A phenylalanine on a target helix is the landmark of this site: two phenylalanines from the antibody's heavy chain close over it. The target is the DNA sulfur modification protein DndE from Halomonas, and the binder is an antibody Fv, a paired VH and VL. All structures and binding outcomes described here were computed, not measured.

Target sequence: MLTDRKFSLTKKTEDRLKRAKQASGQSINQLANENFFLSLEKNFKVRLENLERPTMGTIKLDKSTWLGECQVVVEVALKNLYPSASPDEAAILWALHVESGI
Starting antibody, the first parent: VH: DVKLVESGGGLVKLGGSLKLSCAASGFTFNNYFMSWVRQTPEKRLELVATISSRGRFKYHPDTMKGRFTISRDNAKNTLYLQMSSLKSEDTALYYCARWSSGKYPSFEYWGQGTTLTVSS VL: DVVMTQTPLSLPVSLGDPASISCRSSQSLLYDKGNYLLHWYLQKPGQSPKLLIYKGSNRASGVPDKFSGSGSGTDFTLKISRVEAEDQGVYFCSQFAQLNETFGGGTKLEIK

Folding the sequences together gives this model.
């Protein structure tokens, strides 16, 4: 499952969602959740053997704050897609999924 | 009191289409994931579709993809299931189900169901 | 898909006796420390299903403590300490280790 440590969006995503927050009034975690789910609709998947850490953003939140009521769905989806990922790898994969949806 | 009322079931010919509705009351509808779950004549329970609180995420099992589409209208507190290309195995009692809080993806509340019968 | 296998399919029980229902999954249902994505429902005759136990062992609101869930990994058990007439119906287990939530085939509990 996702790490219990705080984690971030990619820098690219954070910058775009800050602008989208100003336009829509939705919180950054609401926007992140919507883009994560869009990644699932697109059948986005990272090849775990090729996983590289992107430039990360500066906003660090724990998983309960990022995910809210969606926490179990998001963690189940990530475990289904990436059964061998470590908790820290899952946080990077989550960030890449959100990025794919922006 | 949480209340879920399904409607729109009926008798439909093979290959036909039908749209089910579920009217929700007694809770803040747009805070909850919703699902359609059906019960076959053999009494088996099967997930038909799931939709996220804001409707951005929709999941359909492979056997339902392309034929069934879940949707919601949060302004009307209503869940929908658009069904097409109906087959005899789609004959079932269709339940609207509300998830528990987002931390427990269990079906905490169920409606009474609406019956779909697919005839040749 | 995760396959859920319930045993027995039919469970005749004398009034006041304990009952035990087994549910087995084709893969681990572990979510996190001691939490399993395994739920139990009771469907009484003529009614819709009602949530009985969630996350393997937690009783839903209003469920008497005579119902208990246990198990881990792939093997789960629902126990009823003293069966009463109102406990008759079909018991279903379900899983959410995948987005395609699947159910066991049901166990019909009847007073004999």

Residues are numbered sequentially along each chain as shown. The prefixes H: and L: mark the antibody's heavy and light chains; residues without a prefix belong to the target.

The landmark is F37. In the starting model, H:F33 in CDR-H1 packed against F37, C70 and V73, while H:F57 in CDR-H2 packed against F37 and L40. Nearby, H:R54 and H:R56 formed salt bridges with E34. H:W99 and H:P105, both in CDR-H3, covered V73 and V72 respectively. From the light chain, L:F96 in CDR-L3 lay against V72, V73 and V76, L:Y31 in CDR-L1 packed on M1, V72 and E75 and hydrogen-bonded to E75, and the backbone of L:A97 hydrogen-bonded to N80. The site is thus a greasy strip with acidic residues along it. Each mutant below is compared with the parent, the best design up to that point.

## Trial 1: H:G102M/L:F96I

This mutant paired H:G102M in CDR-H3 with L:F96I in CDR-L3, and it came out far behind the parent in the prediction. In the parent, L:F96 packed on V72, V73 and V76, while H:G102 only grazed E69, Q71 and V72. The mutant's modelled placement was too uncertain to read new contacts from. Isoleucine is greasy but lacks an aromatic ring, which may have mattered, though the pair cannot be separated. The parent was kept.

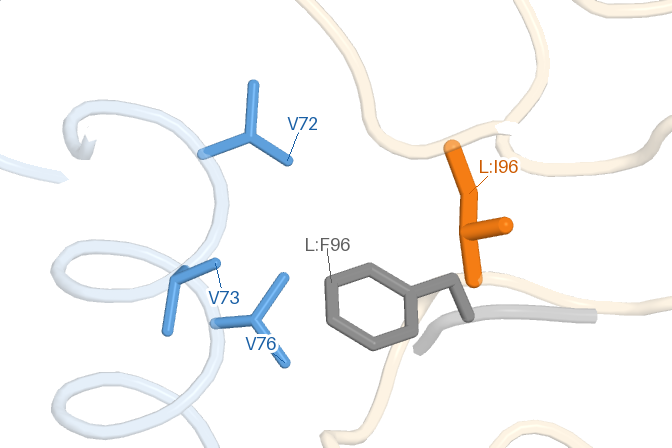
Close-up of L:F96I laid onto the parent's pose, with the old side chain in gray, the new one in orange and target residues V72, V73 and V76 in blue. Only one of the repeated predictions is pictured each time, with dashes for its possible hydrogen bonds; the text goes by what most predictions agree on, which may be fewer bonds.

## Trial 2: H:F33R

H:F33R, in CDR-H1, was predicted to diminish binding. The phenylalanine had packed on F37, C70 and V73; the arginine made only slight contact with E69. The whole pose shifted, and H:W99 and L:F96 lost packing on V73, although H:R56 gained Q26 and H:F57 gained E34. A likely reason is that a charged side chain is a poor replacement for an aromatic one on a greasy patch. The parent stayed.

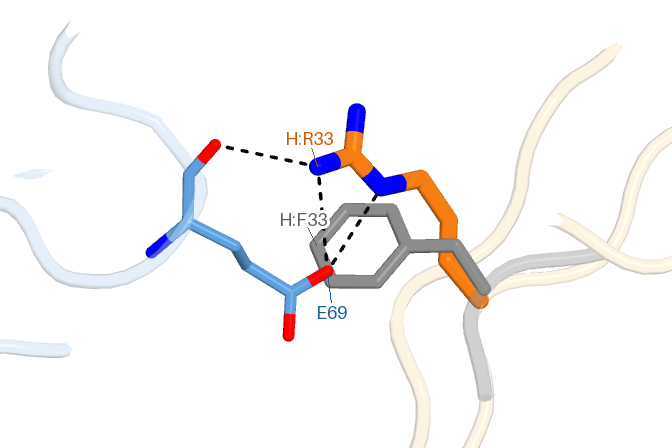
Close-up of H:F33R, with the old binder laid onto the new pose and target residue E69 drawn.

## Trial 3: L:F96R

L:F96R, a single mutation in CDR-L3, was predicted to destabilize the complex severely. The original phenylalanine had covered V72, V73 and V76. No trustworthy placement emerged for the arginine, so its new contacts are unknown. Putting a positive charge where an aromatic ring had faced three valines probably explains much of the loss. The parent was unchanged.

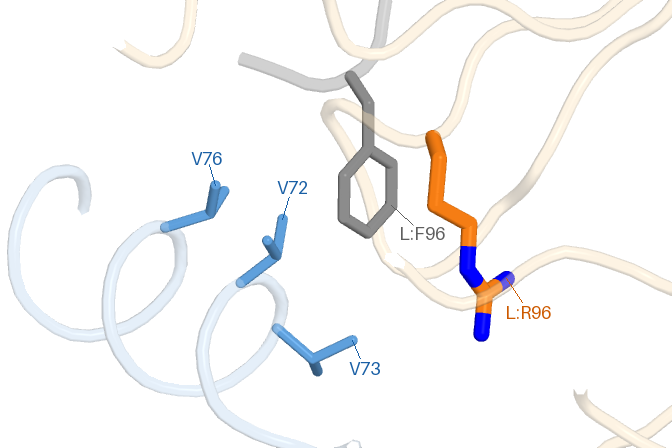
Close-up of L:F96R, with target residues V72, V73 and V76 drawn.

## Trial 4: L:Y31R/L:L99G

Here L:Y31R in CDR-L1 was joined by L:L99G in CDR-L3, and the mutant fell behind the parent in the prediction. L:Y31 had packed on M1, V72 and E75 and hydrogen-bonded to E75; L:R31 packed on Q71 instead. Residue 99 went from lightly touching V73 and V76 to lightly touching V72. The pose moved, and the backbone hydrogen bond from L:A97 to N80 disappeared. Losing the tyrosine's mixed greasy and polar contacts may have contributed, but the two mutations were not tested apart. The parent remained.

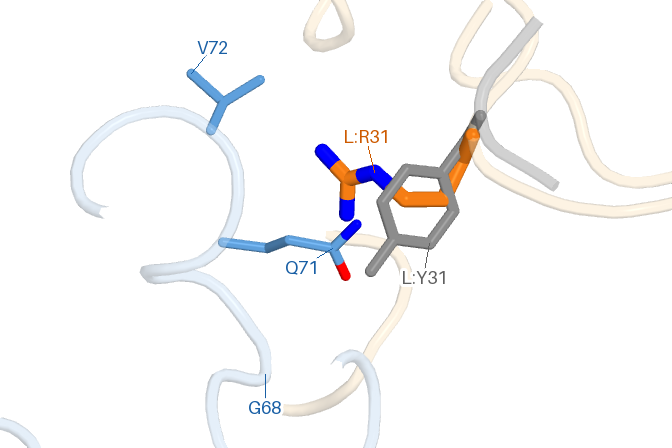
Close-up of L:Y31R, with the old binder laid onto the new pose and target residues G68, Q71 and V72 drawn.

## Trial 5: H:F33M/H:F57Y/H:P105I/L:L30I

Four mutations went in together: H:F33M in CDR-H1, H:F57Y in CDR-H2, H:P105I in CDR-H3 and L:L30I in CDR-L1. Binding was predicted to drop sharply. In the parent, H:F33 and H:F57 both packed on F37, H:P105 packed on V72, and L:L30 brushed K79. The mutant's pose was too unsure to show what replaced these contacts, so no single mutation can be blamed. The parent held.

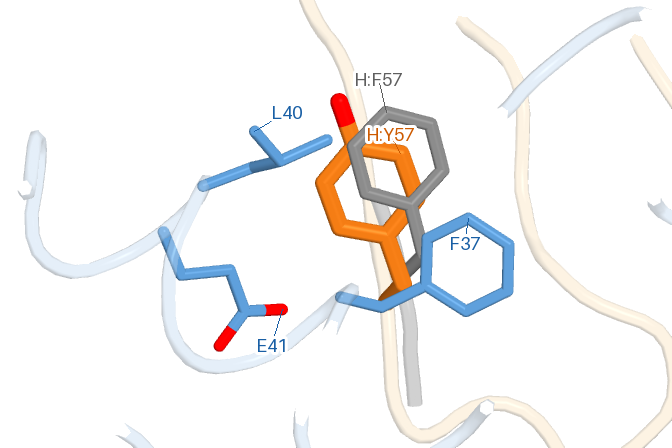
Close-up of H:F57Y laid onto the parent's pose, with target residues F37, L40 and E41 drawn.

## Trial 6: H:F33W/H:R54K/L:Y31K/L:L99R

This mutant combined H:F33W, H:R54K, L:Y31K and L:L99R, and the prediction put it far behind. The parent had H:F33 on F37, C70 and V73, H:R54 in a salt bridge with E34, and L:Y31 bonded to E75. None of the replacements could be placed reliably. H:R54K keeps its positive charge and H:F33W its aromaticity, whereas both light-chain mutations add charge beside greasy residues; that may be the weaker part, but the set was never split. The parent carried on.

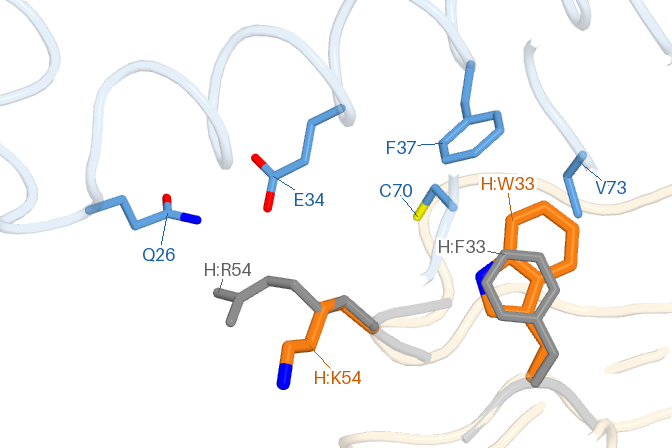
Close-up of H:F33W and H:R54K laid onto the parent's pose, with target residues Q26, E34, F37, C70 and V73 drawn.

## Trial 7: H:N31Y/L:L37A

H:N31Y in CDR-H1 and L:L37A in CDR-L1 were made together, and the mutant was predicted to bind less well. Both positions had been peripheral: H:N31 grazed E69, and L:L37 grazed V72 and V76. Neither new residue kept a steady contact with the target. Alanine is much smaller than leucine, which may account for the lost touch on the valines, but the share owed to each mutation is unknown. The parent was retained.

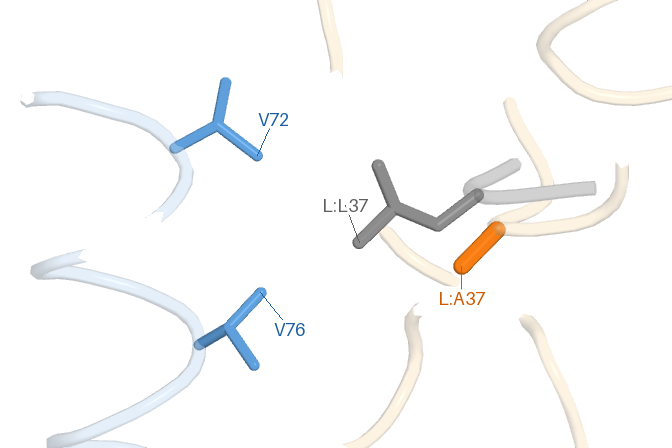
Close-up of L:L37A, with target residues V72 and V76 drawn.

## Trial 8: H:S52K

H:S52K, a lone mutation in CDR-H2, was predicted to boost binding, and the mutant became the new parent. The serine had made no steady contact with the target, while the lysine packed on F37. Elsewhere, L:D32 gained packing on M1 and H:R56 lost its packing on E34. The gain plausibly came from the longer side chain, whose greasy stem can cover an aromatic ring.

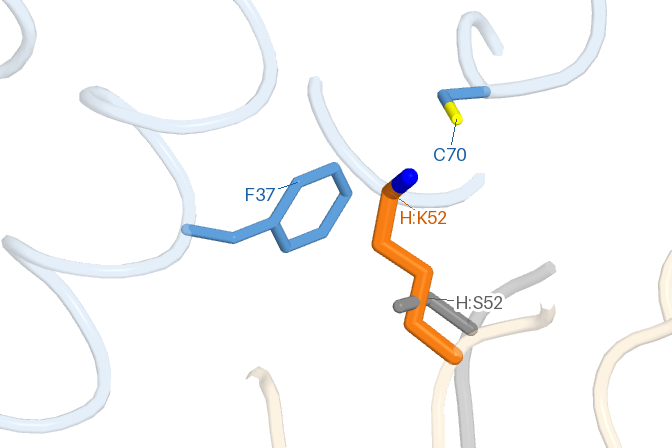
Close-up of H:S52K, with target residues F37 and C70 drawn.

## Trial 9: H:R56K/H:Y104G

On the new parent, H:R56K in CDR-H2 was paired with H:Y104G in CDR-H3, and the prediction was essentially level. Residue 56 touched E41 only lightly before and after, and residue 104 did the same with V72. H:F33 picked up packing on E69. With both sites peripheral and lysine keeping arginine's charge, little change is unsurprising. The mutant was not adopted.

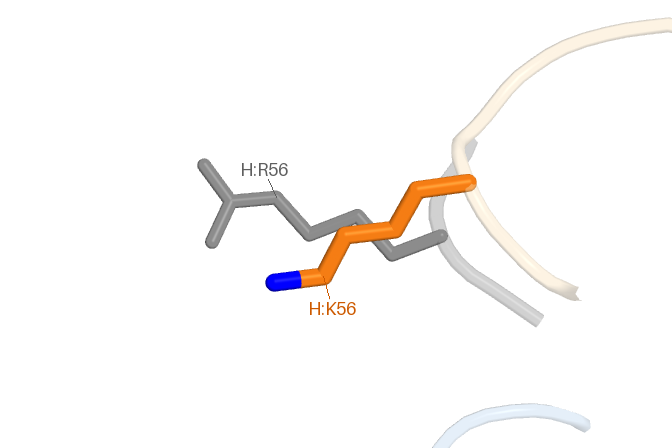
Close-up of H:R56K, with no target residue close enough to be drawn.

## Trial 10: H:R56Y/H:K58N/H:P105L/L:A97N

This mutant carried H:R56Y and H:K58N in CDR-H2, H:P105L in CDR-H3 and L:A97N in CDR-L3. It was predicted to be much the weaker binder. Residue 56 still grazed E41, residue 58 kept its backbone hydrogen bond to E41, and H:L105 even added V73 to the V72 contact. What vanished was the backbone hydrogen bond from L:97 to N80, along with L:D32's packing on M1. The lost bond is a reasonable suspect, not a proven one. The parent stood.

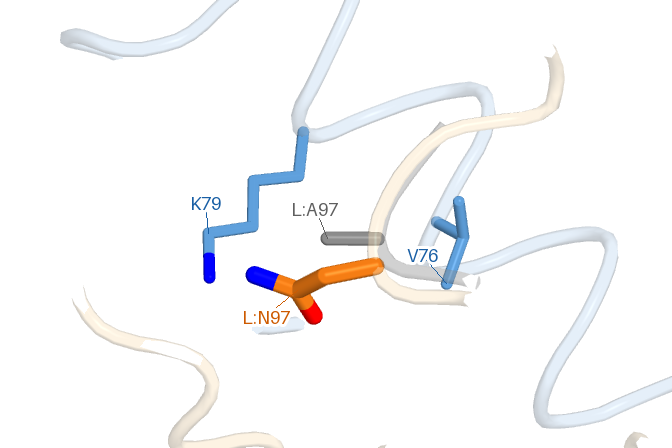
Close-up of L:A97N, with target residues V76 and K79 drawn.

## Trial 11: L:A97E

L:A97E, made alone, came out behind in the prediction. The alanine's backbone had hydrogen-bonded to N80; the glutamate instead formed a salt bridge with K79. L:D32 also lost its packing on M1. The new pairing of opposite charges apparently did not repay what was given up. The parent was left as it was.

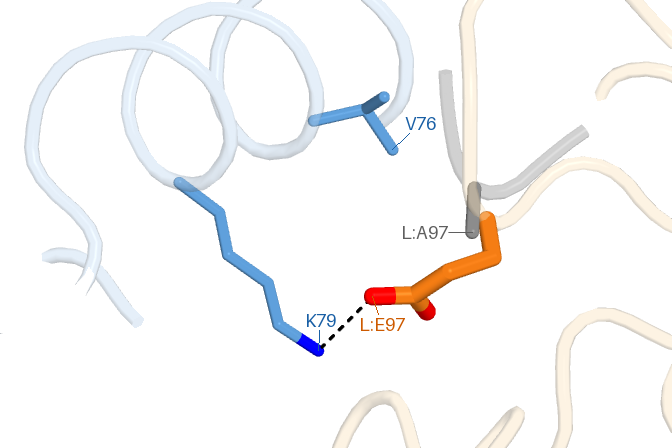
Close-up of L:A97E, with target residues V76 and K79 drawn.

## Trial 12: L:Y31F

L:Y31F removed a single hydroxyl group in CDR-L1, and the mutant was predicted to bind less well than the parent. The phenylalanine still packed on V72 and E75 and added M1 and V76, but the hydrogen bond to E75 was gone. L:D32 lost its contact with M1. Since packing was maintained, the missing polar contact is the likeliest reason. The tyrosine stayed.

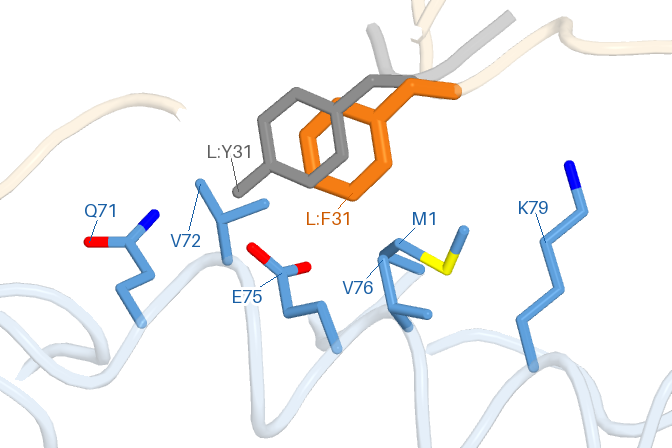
Close-up of L:Y31F, with target residues M1, Q71, V72, E75, V76 and K79 drawn.

## Trial 13: H:F57M/H:K103S

H:F57M in CDR-H2 and H:K103S in CDR-H3 together were predicted to destabilize the complex strongly. The methionine kept F37 but lost L40. The serine, replacing a lysine that had grazed V72, packed on E69 and hydrogen-bonded to its backbone. H:F33 lost V73, and L:D32 lost M1. Loss of the aromatic ring at 57 may have hurt, but the pairing leaves this open. The parent did not change.

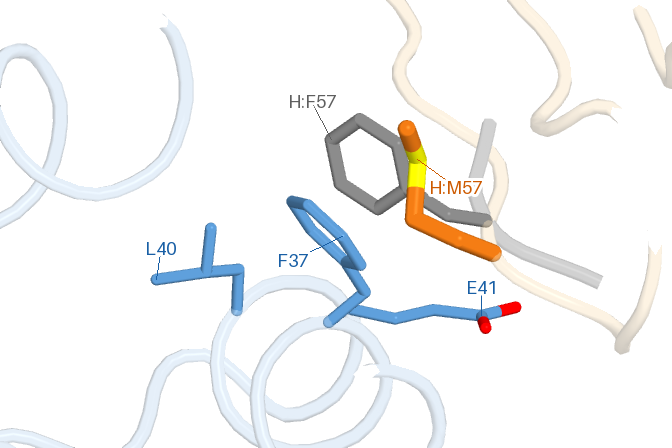
Close-up of H:F57M, with target residues F37, L40 and E41 drawn.

## Trial 14: H:N31I/H:F33M

Two CDR-H1 mutations, H:N31I and H:F33M, were combined, and predicted binding fell steeply. H:F33 had packed on C70 and V73; H:M33 held no steady contact. Residue 31 grazed E69 either way. H:R54 and H:R56 both gained salt bridges with E34, yet these did not rescue the prediction. The loss of aromatic packing at 33 is the most visible change. The parent survived.

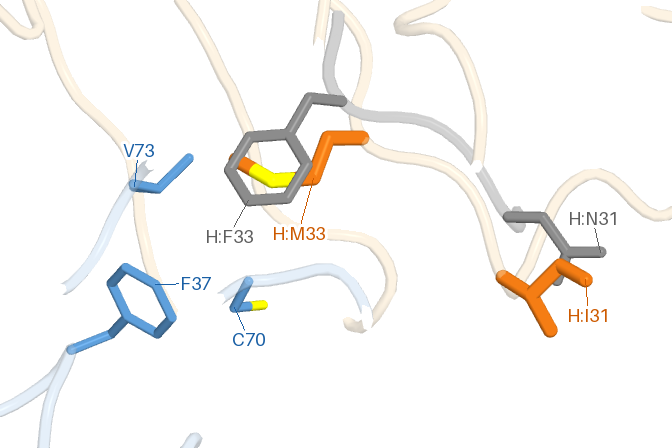
Close-up of H:F33M and H:N31I, with target residues F37, C70 and V73 drawn.

## Trial 15: H:Y104G/H:P105G

H:Y104G and H:P105G placed two glycines side by side in CDR-H3, and the mutant came out ahead in the prediction, becoming the new parent. Residue 104 still grazed V72, while residue 105 went from packing on V72 to a light touch. In exchange, H:W99 packed on V72, H:F33 packed on E69, and the side chain of H:S101 hydrogen-bonded to the backbone of E69. Smaller residues may have let these neighbors settle closer. L:D32 lost M1.

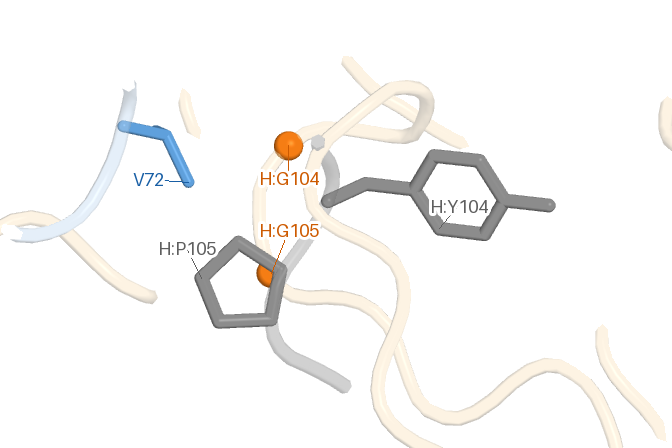
Close-up of H:P105G and H:Y104G, with target residue V72 drawn.

## Trial 16: H:N31K/H:K52R

H:N31K in CDR-H1 and H:K52R in CDR-H2 left the prediction about where it was. Residue 31 still only grazed E69. The arginine at 52 kept F37, added N33 and formed a salt bridge with E34. The contacts do not explain why these additions brought no predicted gain. The parent kept its lysine at 52.

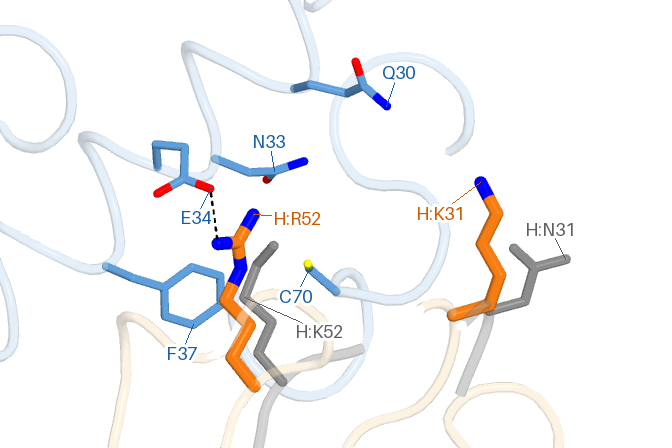
Close-up of H:K52R and H:N31K, with target residues Q30, N33, E34, F37 and C70 drawn.

## Trial 17: H:K52N/H:G55S/H:R56K/H:F57Y

Four CDR-H2 mutations, H:K52N, H:G55S, H:R56K and H:F57Y, arrived together, and the mutant was predicted to bind better than the parent, which it replaced. H:N52 only grazed F37, and H:S55 touched nothing steadily. However, H:K56 packed on E34, H:Y57 packed on F37 and V73, and H:R54 gained packing on Q30 and a salt bridge with E34. L:L99 also packed on V76. Better-placed positive charge near E34 may have helped, but credit belongs to the set.

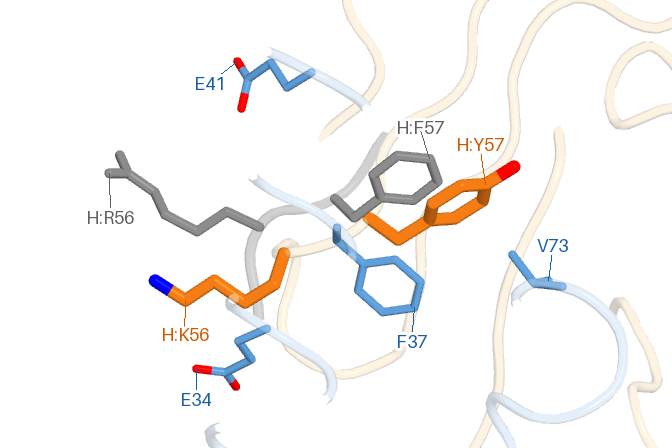
Close-up of H:F57Y and H:R56K, with target residues E34, F37, E41 and V73 drawn.

## What this target wants from a binder

The last parent is the best design overall, predicted to bind far better than the starting antibody. It differs by H:S52N, H:G55S, H:R56K, H:F57Y, H:Y104G and H:P105G.

Final antibody: VH: DVKLVESGGGLVKLGGSLKLSCAASGFTFNNYFMSWVRQTPEKRLELVATINSRSKYKYHPDTMKGRFTISRDNAKNTLYLQMSSLKSEDTALYYCARWSSGKGGSFEYWGQGTTLTVSS VL: DVVMTQTPLSLPVSLGDPASISCRSSQSLLYDKGNYLLHWYLQKPGQSPKLLIYKGSNRASGVPDKFSGSGSGTDFTLKISRVEAEDQGVYFCSQFAQLNETFGGGTKLEIK

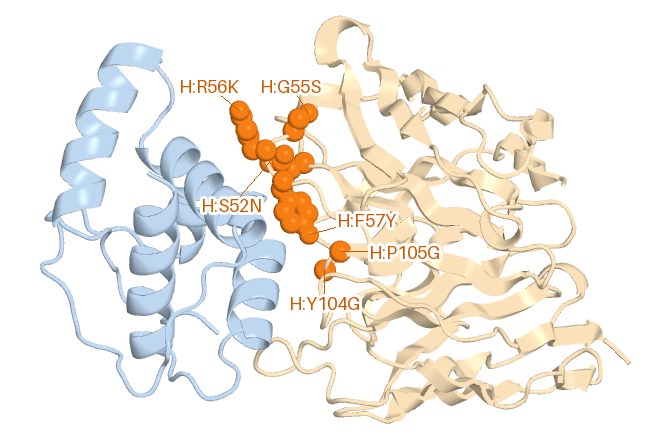
The whole final complex, with the target in pale blue, the binder in pale orange and the side chains that differ from the start as orange spheres.

The predictions favor aromatic side chains over the greasy strip of F37, C70, V72, V73 and V76. L:F96 and H:F33 are its main anchors: arginine at either, tested alone, was predicted to weaken binding. Methionine and tryptophan at H:33, and isoleucine at L:96, failed only in company, so the case against them is softer. At H:57, tyrosine appeared in both a losing and a winning set, and seems acceptable in the final setting.

L:31 should pack and also make a polar contact with E75; tyrosine does both, and phenylalanine alone fell short. At L:97, small alanine with its backbone bond to N80 is favored over glutamate. Near E34, positive side chains at H:54 and H:56 suit the acidic surface, but salt bridges did not make up for lost aromatic packing at H:33.

H:52 is adjustable: lysine alone beat serine, and asparagine worked within the final set. Glycines at H:104 and H:105 were favored as a pair, while bulkier greasy residues at H:105 appeared only in mutants that fell far behind. Above all, the predictions advise against putting charge in place of the aromatic anchors, or trading an established contact for a new salt bridge.